The target was the HTH LytTR-type domain-containing protein from Putridiphycobacter roseus, and the chain modelled here may be one domain of it. LytTR domains are best known as DNA-binding modules of bacterial regulators.

Target sequence: MTYRITNDSIIVSRSSMFLTIDSIIRKDTILYKAKVDYNTIDNIDSLQLTNLRNDYYNKCILITSGNEYFVSIKTKKGVKSIHLHHYYLKQVEDLIAEINKLLPEKYAVRYLSEATEQNCN

Starting binder, 66 residues: QRLERLVQELAQDFIREFEAALQEPNSIFIYPGPAPPPEEENGEMAEVERLFREIMRELFRELAAR

The predicted pose of the binder on its target:
Amino acid sequence: MTYRITNDSIIVSRSSMFLTIDSIIRKDTILYKAKVDYNTIDNIDSLQLTNLRNDYYNKCILITSGNEYFVSIKTKKGVKSIHLHHYYLKQVEDLIAEINKLLPEKYAVRYLSEATEQNCN
Amino acid sequence: QRLERLVQELAQDFIREFEAALQEPNSIFIYPGPAPPPEEENGEMAEVERLFREIMRELFRELAAR
Repeated sequence: MTYRITNDSIIVSRSSMFLTIDSIIRKDTILYKAKVDYNTIDNIDSLQLTNLRNDYYNKCILITSGNEYFVSIKTKKGVKSIHLHHYYLKQVEDLIAEINKLLPEKYAVRYLSEATEQNCN
Repeated sequence: QRLERLVQELAQDFIREFEAALQEPNSIFIYPGPAPPPEEENGEMAEVERLFREIMRELFRELAAR
């Protein structure tokens, strides 16, 4: 699933893939859309996510599925992209908590907690 | 080899649409990786999903390095 936050909306989408004889077809479906107020935008801005590194990879984890996150932020200077692979960051936890306040439980984003993941450097 | 090429093309199309979706100022996009397979990894669609995840990881890492 993908989550997009704009100045006025949060949009939850799903991509489904279907294999045909000659190709793979991708279908995107909007699952949920809601309004976002200015306080939510200010709270997210206060997290200063653009100060993070571009890549956080936990070398101790060999599992390729789950607990992987790609976060991209459009700024006036360009796009800041952050990749997390089984890596805990408090700023990302706080971002996801703000997002989950806007979502029904069934669309909530799961993320690590400090107690559940040991980061390796 | 044929399957990997098809998945590569699909993933590149996704990244193009992703970049286009970020045209609005102050927009934030979050992509949690595809859900893990629920049970078995058997079958051609399971291979497609695994390839897509691996290729998407590499493409997003390249995007993040810019």

The starting minibinder met the target with two helices and a strand. On the first helix, Leu3, Leu6, Val7 and Leu10 lay against a greasy patch around the target's Leu19 and Ile24, while Glu17 formed a salt bridge with the target's Arg26. The strand, Ser27 to Gly33, paired through backbone hydrogen bonds with two stretches of the target, Tyr3 to Ile5 and Glu68 to Lys74. On the second helix, Met45 and Phe52 reached the target's Met17, Phe60 covered its Phe70, and Arg57 and Arg61 formed salt bridges with its Glu68 and Asp55.

Every structure and every verdict on binding here was computed; no experiment stands behind them. Each mutant was built on the current lead, the best design up to that point.

## Arg53 and Ala64

The first mutant carried asparagine in place of Arg53 and threonine in place of Ala64, both on the second helix. Arg53 had rested on the target's Ser65. Ala64 had touched the target's Asn54 and Ser81, with a backbone hydrogen bond to Asn54.

The predicted grip of this mutant on the target neither tightened nor loosened, and the starting design remained the current lead. Asn53 made no lasting contact, but Thr64 kept the backbone hydrogen bond and lay against the target's Ser81 and Ile82. The small loss and the small gain may have offset each other.

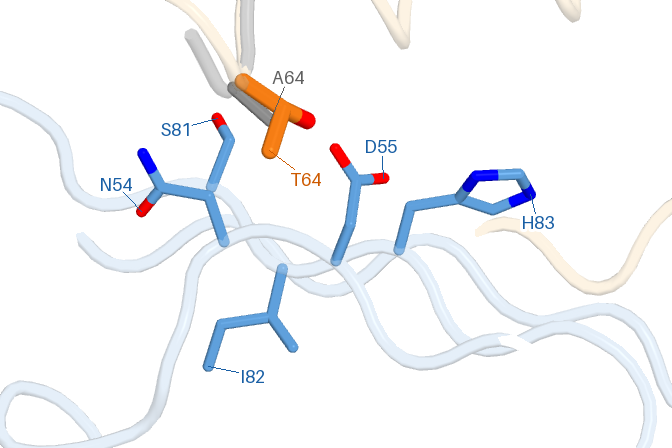
Threonine in place of Ala64, with the target's Asn54, Asp55, Ser81, Ile82 and His83; the old side chain is gray, the new one orange and the target's residues blue. Throughout, dashed lines are the polar contacts of just the one model drawn; the description keeps to bonds found in a majority of the models.

## Ser27 and Ile28

This mutant had tyrosine in place of Ser27 and valine in place of Ile28, at the start of the strand. Ser27 had offered only backbone pairing with the target's Lys74. Ile28 had paired with the target's Ile5 and covered its Ile73.

Together the two mutations likely favored complex formation, with a large predicted gain, and both were carried forward in a new current lead. Tyr27 now lay against the target's Arg4 and Thr6, and Val28 touched Ile5 as well as Ile73. Both kept their backbone pairing. The larger aromatic side chain may have helped by covering more of the target, but the two changes were not separated.

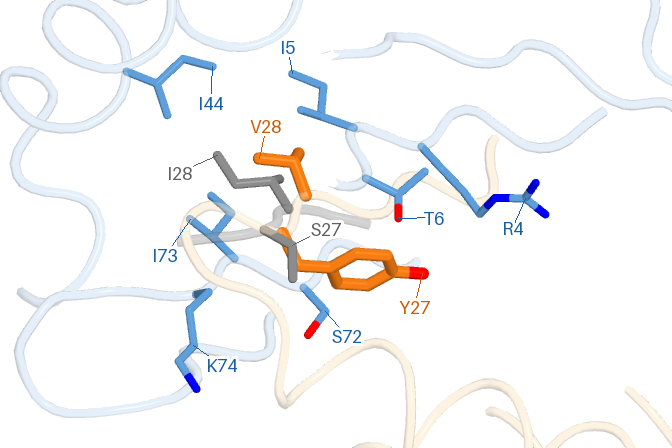
Tyrosine in place of Ser27 and valine in place of Ile28, beside the target's Arg4, Ile5, Thr6, Ile44, Ser72, Ile73 and Lys74.

## Leu6, Val7, Glu17 and Pro36

Four mutations came together: isoleucine in place of Leu6, lysine in place of Val7, tyrosine in place of Glu17 and isoleucine in place of Pro36. Leu6 had covered the target's Asp22, Ser23 and Ile24, and Val7 had touched Ile24. Glu17 had its salt bridge with the target's Arg26, and Pro36 only grazed Ser65.

Here was the call for this mutant: predicted binding was down, and the current lead stood. Ile6 still met Ser23 and Ile24, but Lys7 found no stable partner. Tyr17 made a hydrogen bond to the target's Arg4 in place of the salt bridge. Putting a charge where a greasy side chain had faced Ile24 may have been part of the cost.

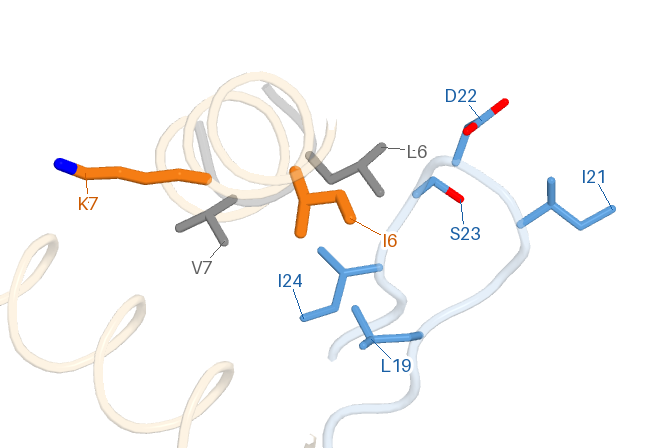
Isoleucine in place of Leu6 and lysine in place of Val7, near the target's Leu19, Ile21, Asp22, Ser23 and Ile24.

## Leu10, Phe14, Glu49 and Phe60

This mutant took glutamate in place of Leu10, lysine in place of Phe14, glutamine in place of Glu49 and tyrosine in place of Phe60. Leu10 had covered the target's Met17, Ile24 and Arg26. Phe14 and Glu49 sat at the margins, near Arg26 and Met17. Phe60 had filled a pocket formed by the target's Phe70, Val71, Ser81 and Ile82.

Probably, these mutations left the binder holding the target far less tightly, so none was kept. Glu10 did gain a salt bridge with Arg26, and the side chain of Gln49 bonded to the backbone of Met17. But Lys14 brought a positive charge close to Arg26, and Tyr60 kept only Phe70. That repulsion and the thinner greasy contact may both have counted.

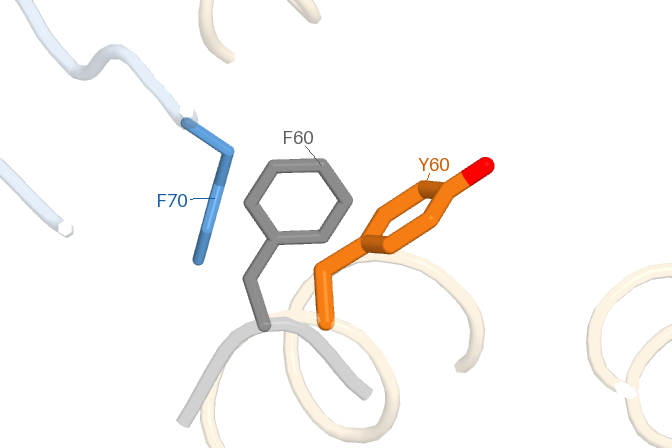
Tyrosine in place of Phe60 against the target's Phe70, with the old binder laid onto the new pose.

## Arg53 and Phe60

Glutamate in place of Arg53 was paired with glutamine in place of Phe60. In the current lead, Arg53 formed a salt bridge with the target's Glu68, and Phe60 sat in its pocket of Phe70, Val71, Ser81 and Ile82.

If both were introduced into the binder, binding to the target was expected to weaken greatly, and the lead did not change. The modelled pose was too uncertain for new contacts to be read. The likely trouble was a negative charge placed where Arg53 had met Glu68, along with a polar side chain among greasy ones.

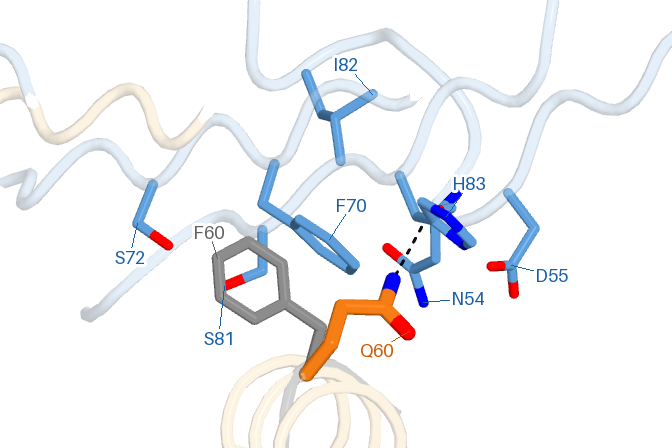
Glutamine in place of Phe60, with the target's Asn54, Asp55, Phe70, Ser72, Ser81, Ile82 and His83.

## Asp13 and Tyr31

Here glutamine stood in place of Asp13 and asparagine in place of Tyr31. Asp13, on the first helix, had no stable partner. Tyr31, in the strand, paired with the backbone of the target's Phe70 and laid its ring against Thr2 and Phe70.

The predicted grip of this mutant on the target loosened greatly, and the current lead was retained. Again the pose could not be trusted in detail, so the contacts offered no firm explanation.

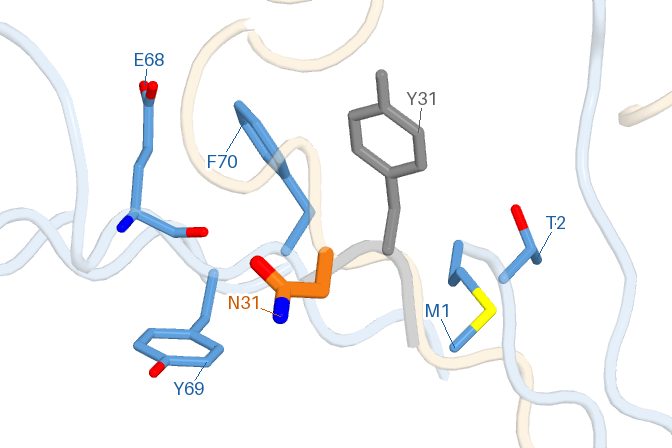
Asparagine in place of Tyr31, near the target's Met1, Thr2, Glu68, Tyr69 and Phe70.

## Leu6, Phe14, Glu24 and Pro34

The next mutant had phenylalanine in place of Leu6, histidine in place of Phe14, glutamine in place of Glu24 and aspartate in place of Pro34. Leu6 covered the target's Asp22, Ser23 and Ile24, and Glu24 held a hydrogen bond to its Thr6. Phe14 and Pro34 lay at the edge, near Arg26 and near Gly66 and Asn67.

This combination likely disfavored complex formation, by a wide predicted margin, and was dropped. No reliable pose emerged. The bulkier ring at position 6 may have fitted poorly, but with four changes at once that remained a guess.

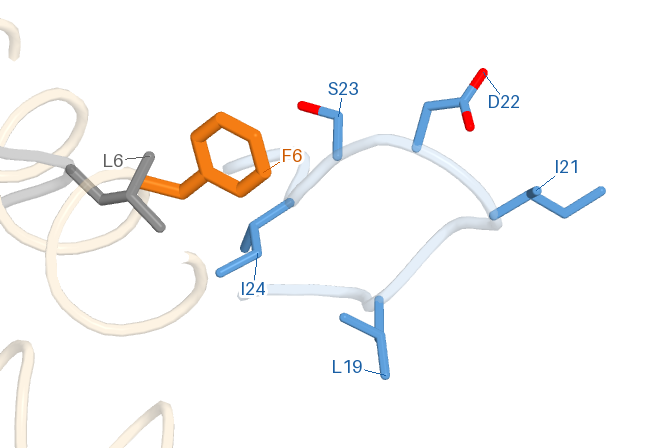
Phenylalanine in place of Leu6, facing the target's Leu19, Ile21, Asp22, Ser23 and Ile24.

## Arg2 and Glu44

Histidine replaced Arg2 and glutamine replaced Glu44. The side chain of Arg2 had made hydrogen bonds to the backbone of the target's Thr20 and Ile21, and Glu44 had rested on Leu19.

Here was the call for this mutant: predicted binding was sharply down, and the lead held. Gln44 still rested on Leu19, but His2 only skimmed Asp22. The shorter side chain probably cost the binder its hold on the target's loop.

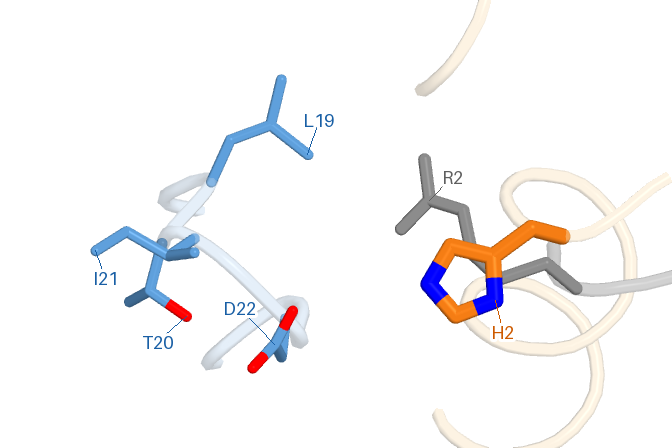
Histidine in place of Arg2, with the target's Leu19, Thr20, Ile21 and Asp22.

## Asp13, Tyr27, Tyr31 and Pro32

This mutant again had glutamine in place of Asp13 and asparagine in place of Tyr31, now with serine in place of Tyr27 and alanine in place of Pro32. Asp13 had no stable partner. Tyr27 touched the target's Arg4 and Thr6, Tyr31 touched Thr2 and Phe70, and Pro32 touched Tyr3 and Tyr69.

Probably, the four mutations left the binder holding the target more tightly, and all were carried forward into a new lead that also kept Val28. Ser27 fell back to backbone pairing alone. Asn31 made a hydrogen bond to Thr2, and Ala32 gained backbone pairing with the target's Met1, perhaps because alanine's backbone is freer to bond than proline's. Gln13 and Asn31 had fared badly beside Tyr27 and Pro32, so their value seemed to depend on their neighbors.

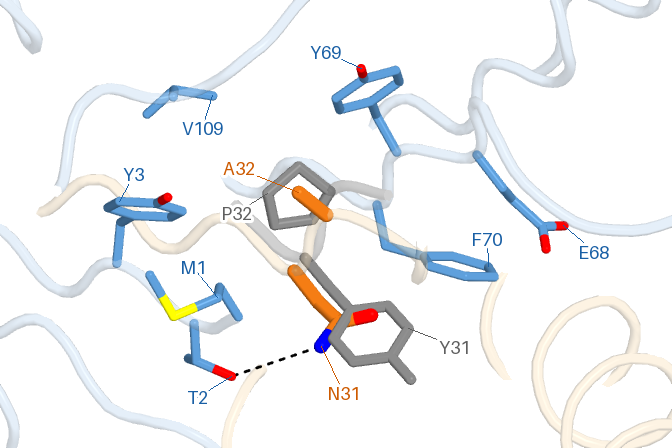
Asparagine in place of Tyr31 and alanine in place of Pro32, with the target's Met1, Tyr3, Glu68, Tyr69, Phe70 and other neighbors.

## Glu17 and Phe52

Aspartate was set in place of Glu17 and glycine in place of Phe52. In the new lead, Glu17 formed salt bridges with both Arg4 and Arg26 of the target, though it also sat near the like-charged Asp28. Phe52 lay against Met17.

If these were introduced into the binder, binding to the target was expected to weaken greatly; neither was kept. Asp17 held Arg26 but not Arg4, and Gly52 touched nothing. One carbon shorter, aspartate may not have reached both arginines, while glycine had no side chain to offer Met17.

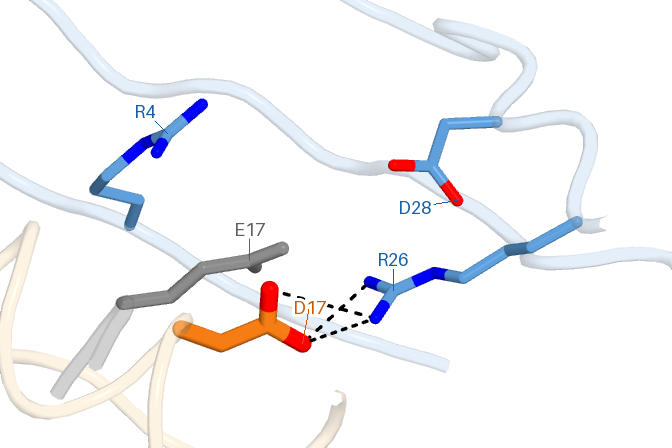
Aspartate in place of Glu17, near the target's Arg4, Arg26 and Asp28.

## Gly33 and Ala35

Leucine took the place of Gly33 at the end of the strand, and proline that of Ala35 in the loop beyond. Gly33 had given only backbone pairing with the target's Glu68, and Ala35 had no lasting contact.

The predicted grip of this mutant on the target tightened greatly, and both mutations passed into the new current lead. Leu33 kept the pairing and covered Phe70, while Pro35 lay against Ser65 and Gly66. Added greasy surface beside an aromatic ring was a plausible reason, though the pair was not split.

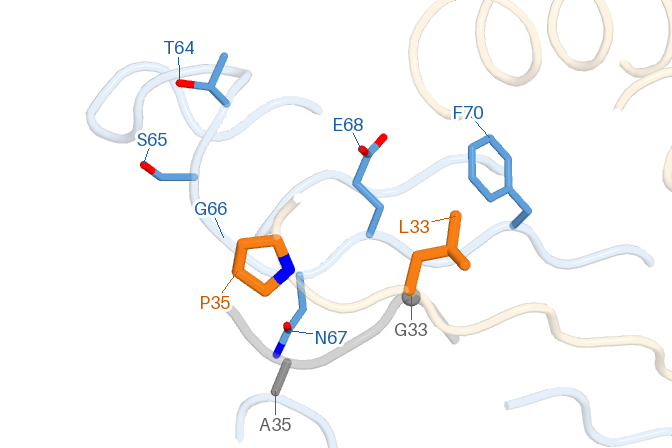
Leucine in place of Gly33 and proline in place of Ala35, with the target's Thr64, Ser65, Gly66, Asn67, Glu68 and Phe70.

## Leu6 and Asn26

Lysine came in place of Leu6 and glycine in place of Asn26. Leu6 covered the target's Asp22, Ser23 and Ile24. Asn26, just before the strand, made a hydrogen bond to Asn7 and also touched Ile41.

The two together likely disfavored complex formation, and the current lead stayed. Lys6 met only Ile24, and Gly26 merely brushed its surroundings. The loss of asparagine's polar side chain, and with it the bond to Asn7, may have contributed.

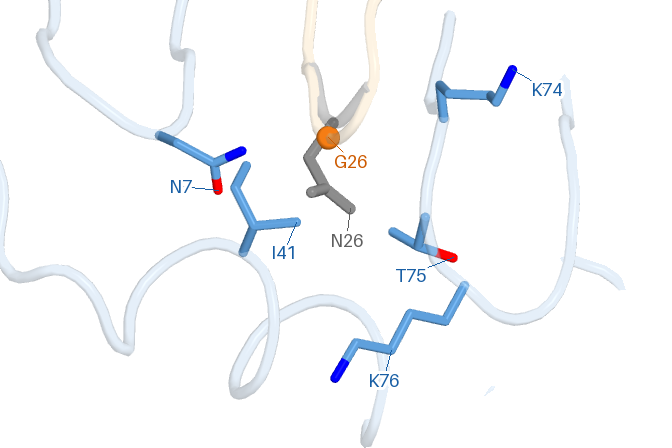
Glycine in place of Asn26, with the target's Asn7, Ile41, Lys74, Thr75 and Lys76.

## Glu17 and Ala65

This mutant carried isoleucine in place of Glu17 and methionine in place of Ala65. Glu17 held its salt bridges with the target's Arg4 and Arg26, and Ala65 only grazed Asn54.

Here was the call: predicted binding was down, and neither mutation was adopted. Met65 did no more than Ala65 had, and Ile17 scarcely reached Arg26. An uncharged side chain could not pair with the arginines, the likeliest cause.

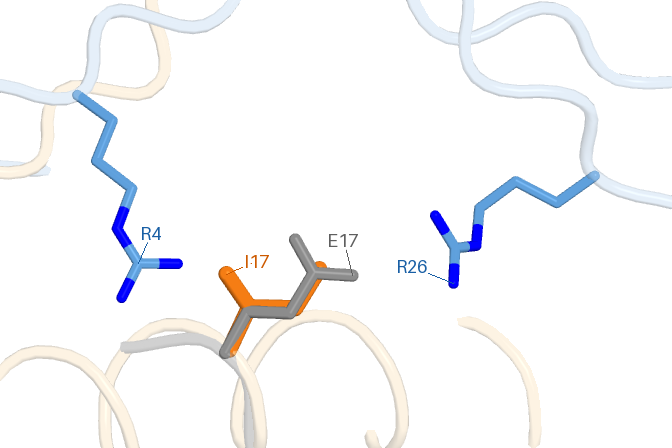
Isoleucine in place of Glu17, beside the target's Arg4 and Arg26.

## Leu22 and Ala32

Glutamate replaced Leu22 and valine replaced Ala32. Leu22 covered the target's Ser72 and Val79, with a backbone hydrogen bond to Lys74. Ala32 paired with Met1 and touched Tyr69.

Probably, this mutant bound the target far less tightly, and the lead was unchanged. Yet Glu22 gained hydrogen bonds to Ser72 and Ser81, and Val32 reached Tyr3 and Asn67 as well. The contacts did not explain the drop; a charge set against Val79 may have been costly.

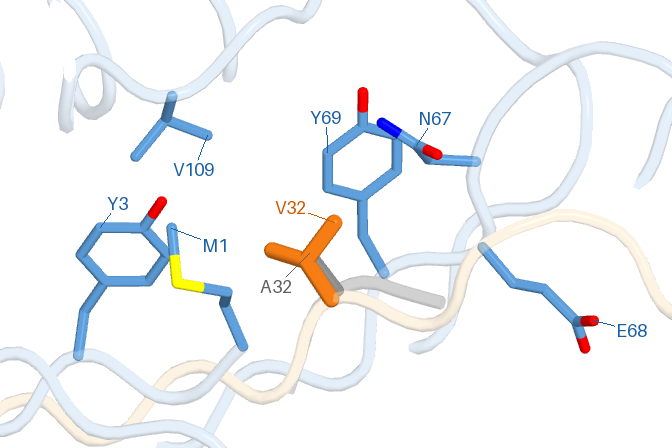
Valine in place of Ala32, near the target's Met1, Tyr3, Asn67, Glu68, Tyr69 and Val109.

## Arg2, Phe18, Asn31 and Ala32

Four mutations were combined: tyrosine in place of Arg2, tryptophan in place of Phe18, glycine in place of Asn31 and leucine in place of Ala32. Arg2 held the backbone of the target's Thr20 and Ile21. Phe18 covered Phe70, Val71 and Ser72, Asn31 touched Thr2, and Ala32 touched Tyr69.

If all four were introduced, binding to the target was expected to weaken greatly, and they were set aside. Tyr2 found no partner, Trp18 lost Val71 while bonding to Ser72, and Gly31 kept only its backbone pairing. Leu32 gained Tyr3 and Val109. Losing the charged, hydrogen-bonding arginine was one likely cost among several.

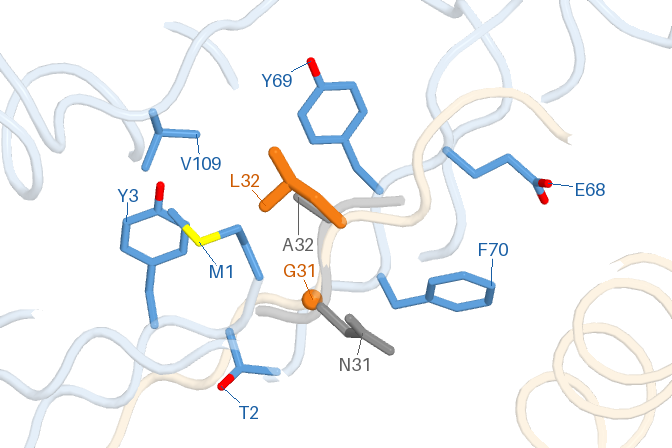
Glycine in place of Asn31 and leucine in place of Ala32, with the target's Met1, Thr2, Tyr3, Tyr69, Phe70, Val109 and Glu68.

## Val7 and Pro25

Isoleucine stood in for Val7 and arginine for Pro25. Val7 just reached the target's Ile24, and Pro25, in the loop before the strand, just reached Asn7 and Lys74.

The predicted grip of this mutant on the target loosened greatly, leaving the lead in place. Ile7 actually made firmer contact with Ile24, while Arg25 still only skimmed Asn7 and Lys74. A positive charge near Lys74 may have been unwelcome, but the contacts did not account for so large a fall.

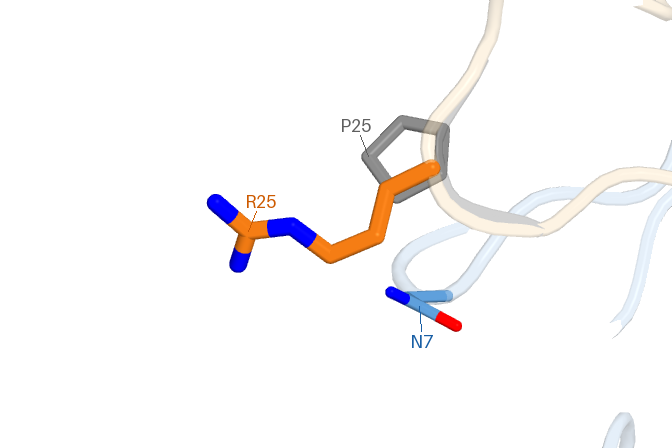
Arginine in place of Pro25, near the target's Asn7.

## Glu17 and Glu44

Valine was tried in place of Glu17 and leucine in place of Glu44. Glu17 bridged the target's Arg4 and Arg26, and Glu44 rested on Leu19.

This pair likely disfavored complex formation, and the lead survived. Leu44 rested on Leu19 just as Glu44 had, but Val17 touched nothing. The missing negative charge at position 17 was again the likelier cause.

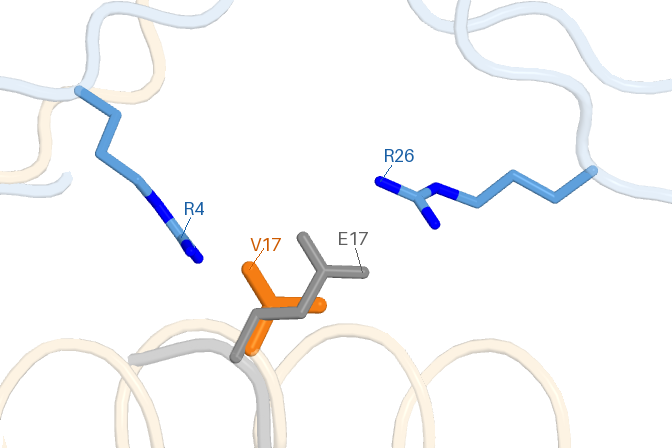
Valine in place of Glu17, with the target's Arg4 and Arg26.

## Leu33 and Arg57

Serine replaced Leu33 and threonine replaced Arg57. Leu33 paired with Glu68 and covered Phe70. Arg57 formed a salt bridge with Glu68 and touched Ile63, Phe70 and His83.

Here was the call for this mutant: predicted binding was sharply down. Ser33 kept its pairing but lost Phe70, and Thr57 kept only His83. The short, uncharged threonine could not replace the salt bridge, and serine offered little greasy surface.

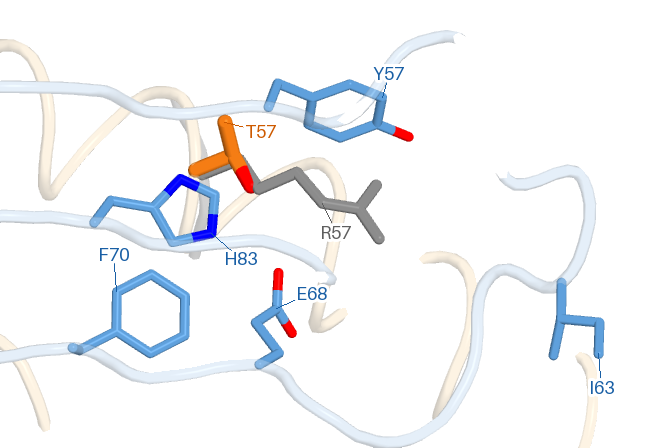
Threonine in place of Arg57, near the target's Tyr57, Ile63, Glu68, Phe70 and His83.

## The final lead and its lessons

The best design overall was therefore the lead that came from the Leu33 and Pro35 mutant. It differed from the start by Val28, Gln13, Asn31, Ala32, Leu33 and Pro35, and was predicted to bind far better.

Final binder: QRLERLVQELAQQFIREFEAALQEPNSVFINALPPPPPEEENGEMAEVERLFREIMRELFRELAAR

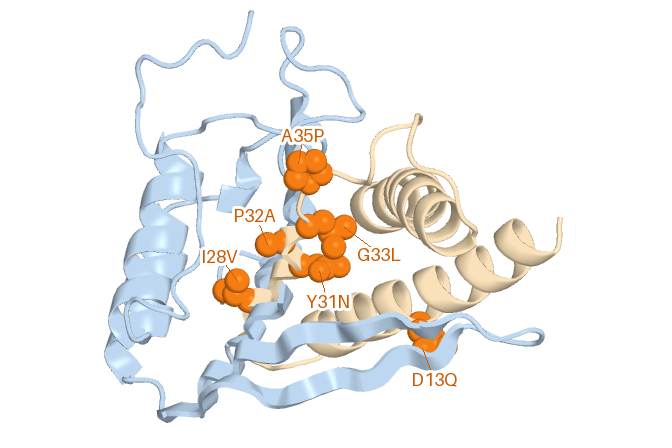
The whole final complex, with the target pale blue, the binder pale orange and the side chains that differ from the start shown as orange spheres.

The predictions favored a strand, residues 27 to 33, that kept its backbone pairing with the target's edges. Within it, position 33 called for a greasy side chain over Phe70: leucine came with a large gain, serine with a large loss. Position 32 appeared to suit small alanine, since valine and leucine both came with losses despite added contacts. Position 31 accepted asparagine only in the right company, and position 27 gave no clear rule, as tyrosine and then serine each arrived with a gain.

On the first helix, the predictions favored glutamate at position 17, facing Arg4 and Arg26; tyrosine, aspartate, isoleucine and valine all came with losses. They favored arginine at position 2, where histidine and tyrosine lost the hold on the loop. Leucine seemed best kept at positions 6, 10 and 22, although their replacements never came alone.

On the second helix, they favored phenylalanine at position 60 and arginine at position 57, near Glu68. Position 53 tolerated asparagine, but glutamate there came with a large loss. In sum, the predictions advised against positive charge near Arg26, negative charge near Glu68, and polar or charged side chains in the greasy patches. Because almost every lesson came from combined mutations, each is best treated as a lead to test singly.